Editing a nanobody against a bacterial M48 family peptidase

The target is a bacterial peptidase of the M48 family, or possibly one domain of it.

Target sequence: MARRKRQRRTVYIGEQRWKITRARLRGIYGDCNYATRTIRLHGGLRGVDLLDTLIHELIHARWPDLSEDAVVEFSETLSAVLDAEGFRHAEDQEE

Starting nanobody (VHH): QVQLQESGGGLVQAGGSLRLSCAASGNTFGILPMGWYRQAPGKEREFVAAISRGGFPIYADSVKGRFTISRDNAKNTVYLQMNSLKPEDTAVYYCASGYGAYWGQGTQVTVSS

Co-folded model of the target and the binder:
């Protein structure tokens, strides 16, 4: 179950390999770099904030042509539903 | 959908303080990241501060240490406490949600020297 803390994850999005990592970010909670296929999430995010940001960037990674309004609307809905159902990030209990 | 209404703007002397409020109506305020942006005449709109759903704040470098963002989810309201105001803080301040998906009409802040 437990993975090493702060370890980068590799996932497939639209048959392309992507990296998801925690990083020191300034002025933003997350970003999506299509050239390197990397999603960065602010290292301070926890709980539903982390869930919302991760889903937001995943949608951008899969459908780069979706409007920001569409991405925000769906990601906010999905994160709220998943949070209400009790889904949590495995690393929310930081030591 | 979310509707946003800013208040608390006005004229203030340099070194003074103002507190902006953003009242939200709609069904998703408590799960949205919220933020403040500003636009001075002839300039592009710029990021000021944001606060996550869980209360984790981030700030533009130009306001760090002087401005404090907070939220009260029970009142569906976001606040921006602005201290040590400078003439270069003069702008229309906009409340926004979801990284710009929903915007208020703006409130004017004018800092006189």

On the target, the site joins a loop from Arg26 to Tyr29, the nearby His42, Gly44 and Leu45, and helical stretches spanning Val48 to His56 and Glu68 to Ala80. Numbering is sequential along each chain, with no antibody scheme. All structures and outcomes are computed, not measured: each effect comes from comparing predicted interfaces. Every step edits the template, the best nanobody so far, and is judged against it.

Step 1. Y102H changes a CDR3 tyrosine that only grazes target Glu76. Predicted binding is essentially unchanged, and the template stays. The histidine finds no lasting partner, while binder Tyr99 gains a contact with target Val72. The original ring probably contributes little in this pose.

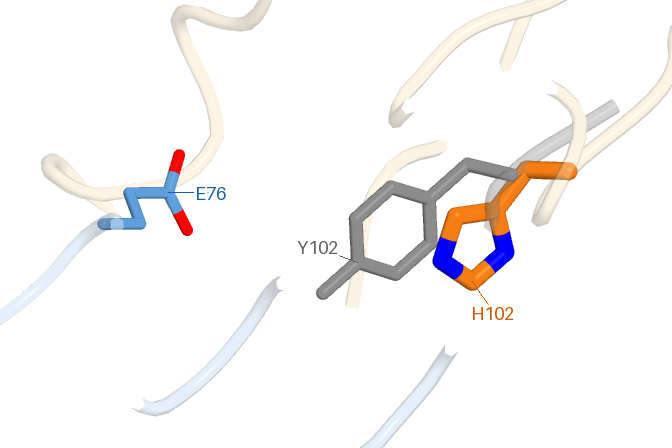
Y102H beside target Glu76, with the old side chain gray, the new one orange and target residues blue. Only one of the repeated predictions is pictured each time, with dashes for its possible hydrogen bonds; the description keeps to bonds found in a majority of the models.

Step 2. S52R+G54Y alters CDR2. Binder Ser52 lies against target Tyr29 and Asp49 and hydrogen-bonds to both, and binder Gly54 makes a backbone hydrogen bond to Asp49. The variant underperforms in silico and is dropped. The model cannot place it reliably. Either large side chain could crowd a turn that closely approaches the target.

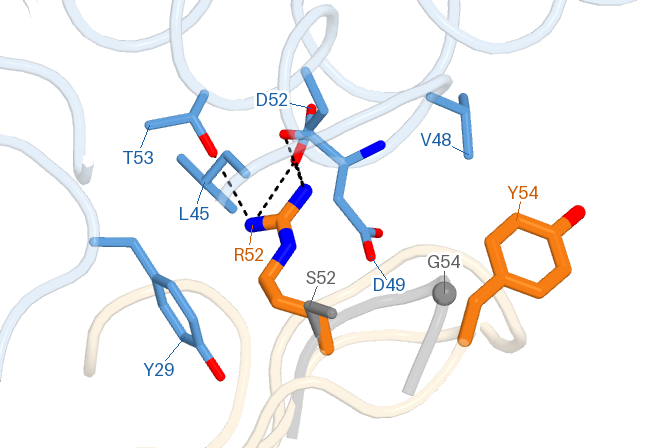
S52R+G54Y with target Tyr29, Val48, Asp49 and Asp52.

Step 3. A50L+I58F replaces two CDR2 residues. Ala50 touches target Tyr29 and shares a backbone hydrogen bond with it, while Ile58 rests along target Gly27, Ile28 and Tyr29. Predicted affinity is lower, so neither edit is kept. The binding geometry becomes uncertain, perhaps because extra bulk holds the nanobody away from this loop.

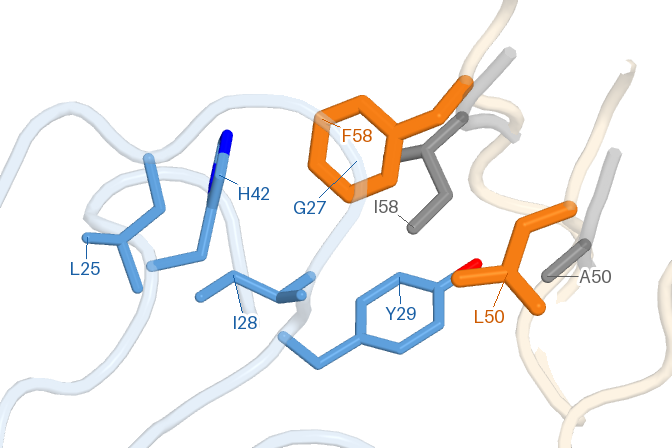
A50L+I58F with target Gly27, Ile28, Tyr29 and His42.

Step 4. F56Q swaps out a CDR2 ring that contacts target Tyr29, His42 and Gly44, at a position with a backbone hydrogen bond to Tyr29. The variant is far less likely to bind, by the model, and is discarded. No dependable pose emerges. A flexible, polar glutamine is probably a poor substitute for a flat, nonpolar face among the target's rings.

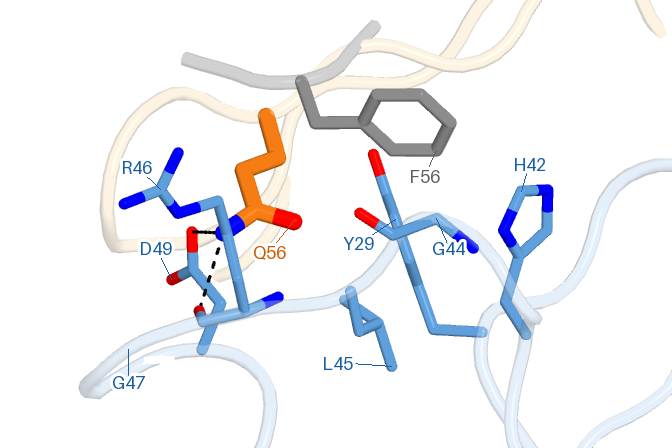
F56Q with target Tyr29, His42 and Gly44.

Step 5. P33R+S52W changes CDR1 Pro33, in slight contact with target Asp52, and CDR2 Ser52, which hydrogen-bonds to target Tyr29 and Asp49. Predicted binding is greatly reduced, and the template stands. The model settles on no clear arrangement. Tryptophan may not fit the serine's space, and losing proline may loosen CDR1, but these effects cannot be separated.

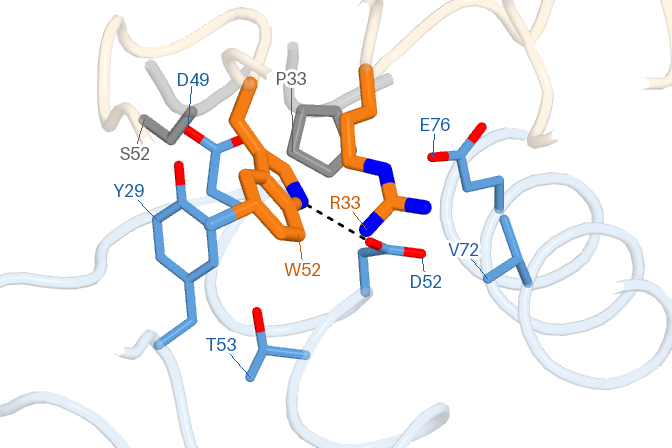
P33R+S52W with target Tyr29, Asp49, Asp52 and Glu76.

Step 6. I51L+G54K edits CDR2 at Ile51, which brushes target Tyr29, and Gly54, whose backbone bonds to target Asp49. The pair scores far below the template in silico and is set aside. Its placement is unresolved. Both variants that replace Gly54 fare worse, which suggests the turn needs glycine's small size or flexibility, though each carries another edit.

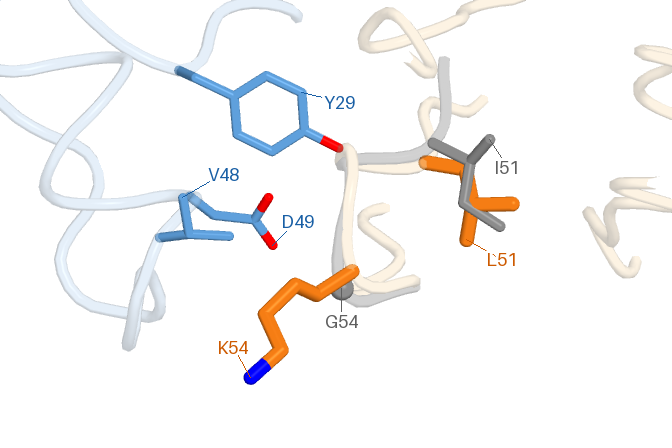
I51L+G54K with target Tyr29, Val48 and Asp49.

Step 7. Y99K replaces a CDR3 tyrosine lying against target His56. Predicted affinity is about level, so the tyrosine stays. Lysine forms a salt bridge with target Glu57 and a hydrogen bond to the backbone of target Gly30. Binder Arg53 and Ile58 gain contacts with target Ser79 and His42, respectively, while binder Leu32 loses target Glu76. The gains may simply offset the losses, including that of the ring.

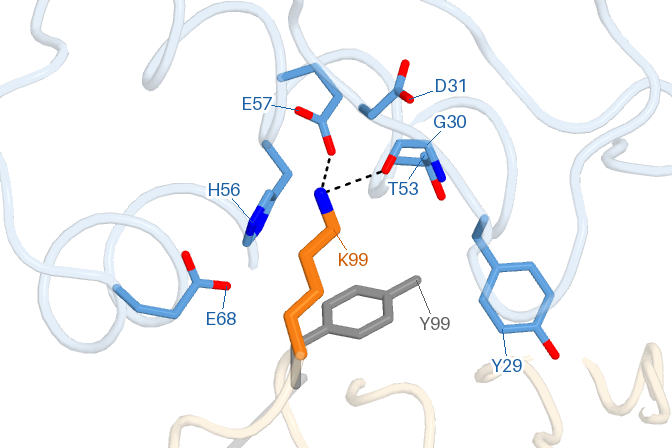
Y99K with target Gly30, His56 and Glu57.

Step 8. R53K+F56S acts on CDR2. Arg53 touches target Val48, bonds through the backbone to Asp49 and forms a salt bridge with Asp83; binder Phe56 covers target Tyr29, His42 and Gly44. Predicted affinity is much lower, and both edits are dropped. The complex cannot be modelled with confidence. Given step 4, losing the phenylalanine could be explanation enough, leaving lysine's effect unknown.

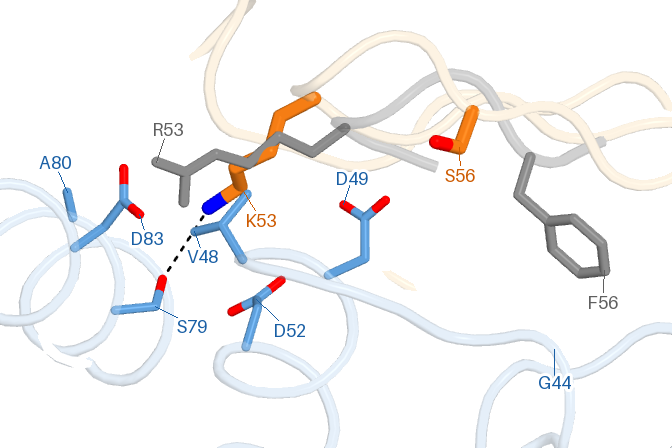
R53K+F56S with target Gly44, Val48, Asp49 and Asp83.

Step 9. R53E+I58G changes the binder's Arg53, paired with target Asp83, and its Ile58, which lines target Gly27 to Tyr29. This variant underperforms badly in silico and goes no further. Its pose is indeterminate. Glutamate would bring negative charge toward the target's aspartates, and glycine would strip nonpolar surface from beside the loop. Either could be costly.

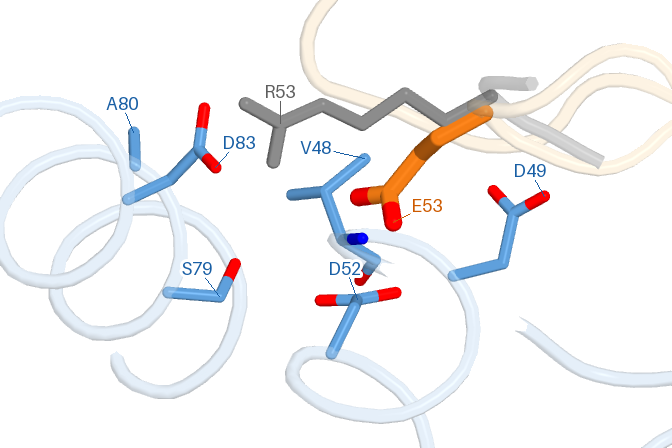
R53E, with the variant laid onto the earlier design's pose, near target Val48, Asp49 and Asp83.

Step 10. I58F alone replaces the binder isoleucine that meets target Gly27, Ile28 and Tyr29. Predicted binding is sharply reduced, so the template is retained. The model finds no trustworthy placement. Both side chains are hydrophobic, which points to shape as the likely problem. This edit could account for step 3 without any harm from A50L.

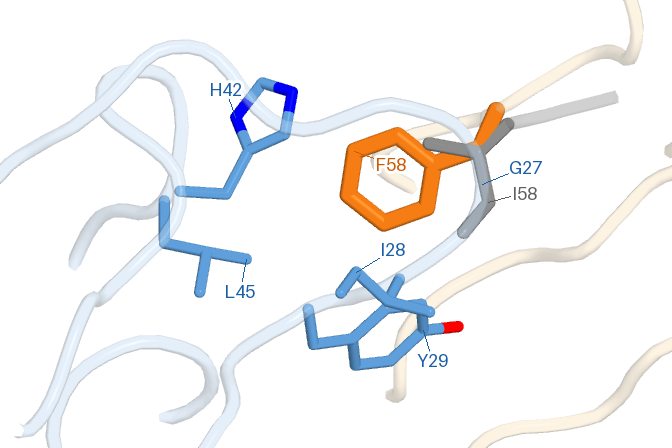
I58F with target Gly27, Ile28, Tyr29 and His42.

Step 11. R53Y replaces the CDR2 arginine that contacts target Val48, Asp49 and Asp83. Predicted affinity is higher, and this variant becomes the template. Tyrosine keeps the backbone hydrogen bond to Asp49 but gives up the Val48 contact and the Asp83 salt bridge, while binder Ile31 gains target Ser79. The salt bridge appears dispensable. The tyrosine's own contacts do not explain the gain, which may come from a subtle reseating of CDR1.

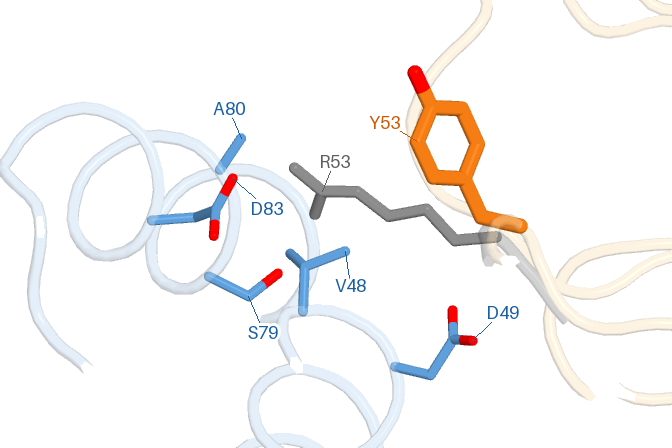
R53Y with target Val48, Asp49, Ser79 and Asp83.

Step 12. F56Q+I58V edits two CDR2 residues flanking target Tyr29, with Phe56 also reaching target His42 and Gly44, and Ile58 target Gly27 and Ile28. By the model, binding is much less likely, and the pair is discarded. No reliable geometry results. F56Q is already damaging alone in step 4, so little can be concluded about valine.

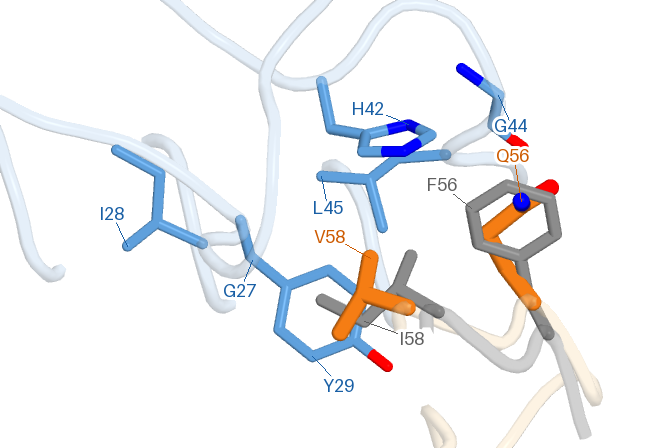
F56Q+I58V with target Gly27, Ile28, Tyr29, His42 and Gly44.

Step 13. I31T+Y99R spans CDR1 and CDR3. In this template, Ile31 touches target Val48, Asp52, Glu76 and Ser79, while Tyr99 hydrogen-bonds to target Asp52 and Thr53 and rests against His56 and Glu68. The variant scores below the template in silico and is not kept. Threonine retains only Val48. Arginine forms a salt bridge with Asp52 and keeps Thr53 and His56, but loses Glu68. Thinner packing at either position may outweigh the new charge pair.

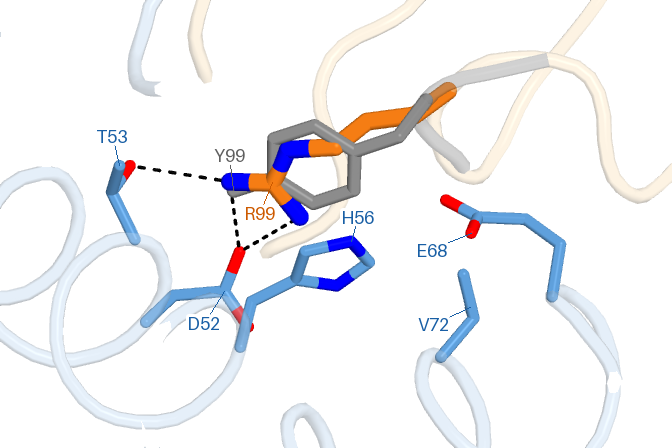
Y99R with target Asp52, Thr53, His56 and Glu68.

Step 14. I31V+Y53L changes binder Ile31, seated among target Val48, Asp52, Glu76 and Ser79, and binder Tyr53, backbone-bonded to target Asp49. Predicted affinity falls, leaving the template in place. Leucine keeps that bond and reaches Val48, but valine merely skims Glu76. Binder Leu32 loses target Val72, and binder Tyr99 loses its hydrogen bond to target Thr53. A shorter residue at 31 may underfill the space between the helices, though loss of the ring at 53 could also matter.

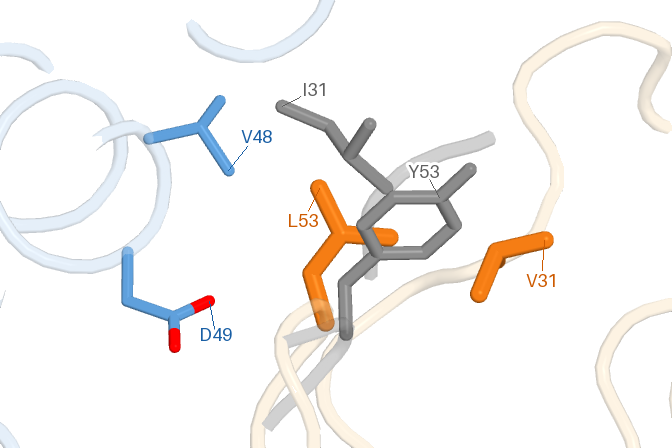
I31V+Y53L, with the old binder laid onto the new pose, near target Val48 and Asp49.

Step 15. A50D+Y99K changes CDR2 Ala50, against target Tyr29, and CDR3 Tyr99, which engages target Asp52, Thr53, His56 and Glu68. Predicted binding is far weaker, and neither edit survives. Aspartate touches and hydrogen-bonds to Tyr29, and lysine now contacts only Tyr29. Binder Phe47 loses target Gly27, and binder Phe56 no longer lies against Tyr29. A charge at 50 may disrupt this snug patch. However, Y99K's neutral result comes from an earlier template in which Tyr99 does less, so lysine may share the blame.

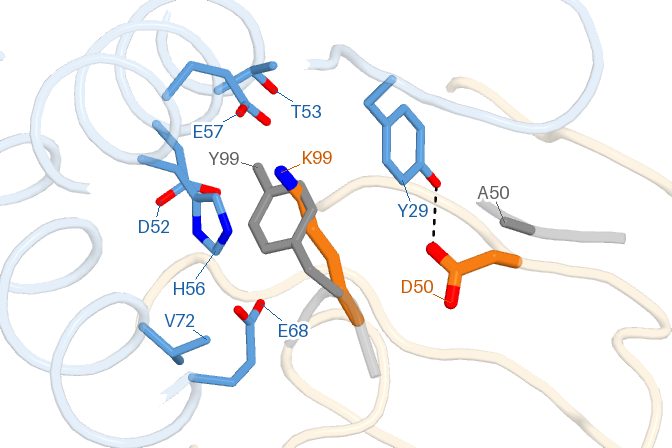
A50D+Y99K with target Tyr29, Asp52, Thr53 and His56.

Step 16. S52T+Y53W edits neighbors in CDR2: Ser52, which touches and hydrogen-bonds to target Tyr29 and Asp49, and Tyr53, with its backbone bond to Asp49. The variant outperforms the template in silico and replaces it. Threonine preserves the serine's contacts, while tryptophan keeps the backbone bond and adds target Val48. In CDR1, binder Ile31 lets go of Val48, and binder Phe29 settles against target Glu76, Thr77 and Ala80. The retained hydroxyl and broader nonpolar coverage plausibly help, but neither edit can be credited alone.

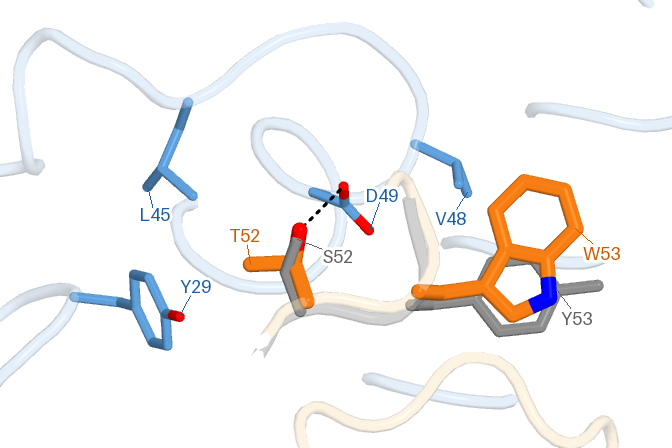
S52T+Y53W with target Tyr29, Leu45, Val48 and Asp49.

Step 17. Y99R alone replaces the CDR3 tyrosine, which now hydrogen-bonds to target Asp52 and Thr53 and lies against Asp52 and His56. Predicted binding is reduced, so the tyrosine remains. Arginine makes a salt bridge with Asp52 and retains Thr53 and His56. Yet binder Phe29 loses target Thr77 and Ala80, and binder Ala101 loses target Glu68. The rigid ring may help hold the wider interface in position in this template.

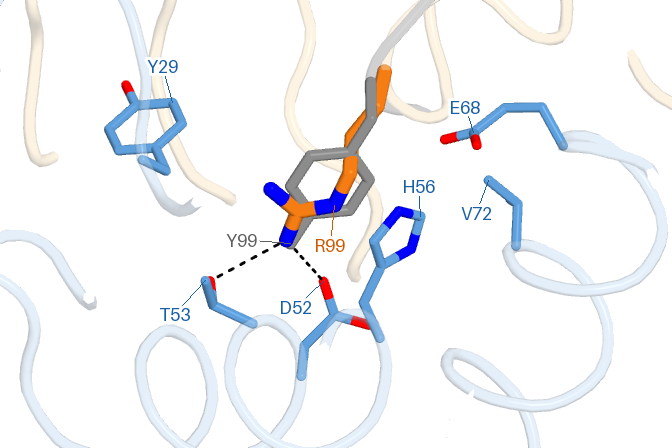
Y99R with target Asp52, Thr53, His56 and Glu68.

The best design overall comes from step 16 and carries S52T+R53W relative to the start. It scores far above the starting nanobody in silico, with a moderately confident predicted interface.

Final nanobody: QVQLQESGGGLVQAGGSLRLSCAASGNTFGILPMGWYRQAPGKEREFVAAITWGGFPIYADSVKGRFTISRDNAKNTVYLQMNSLKPEDTAVYYCASGYGAYWGQGTQVTVSS

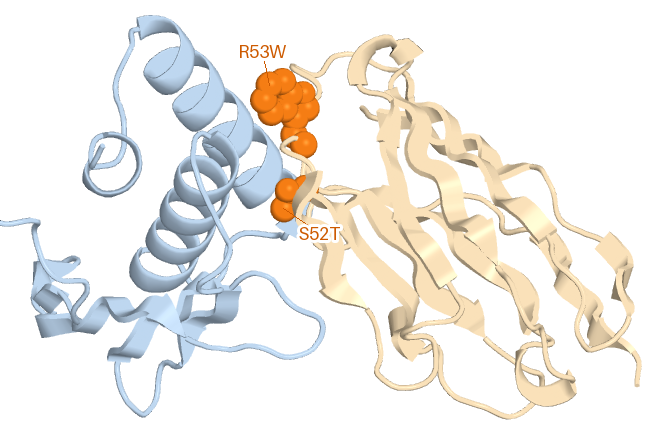
The whole final complex, with the target pale blue, the binder pale orange and the side chains that differ from the start as orange spheres.

The predictions favor a close CDR2 fit around target Tyr29 and Asp49, secured largely by backbone hydrogen bonds. On the binder, that means a small hydroxyl-bearing residue at 52, an aromatic at 53, phenylalanine at 56 and isoleucine at 58. Ala50 and Gly54 look worth keeping, although they are changed only in pairs. Framework Phe47 and Asp61, never varied, meet target Gly27 and Arg26, respectively.

Along the target's helices, the predictions favor nonpolar CDR1 side chains, with Phe29, Ile31 and Leu32 covering the stretch from target Val72 to Ala80. Binder Tyr99 supplies both a ring beside target His56 and hydrogen bonds to target Asp52 and Thr53.

The clearest things to avoid are glutamine at binder position 56, phenylalanine at 58 and arginine at 99. Paired edits also caution against much larger residues at 52 and 54, acids at 50 and 53, and shortening Ile31. Although the site is rich in acidic residues, no variant that adds positive charge improves predicted binding; the model favors close packing with the hydrogen bonds intact.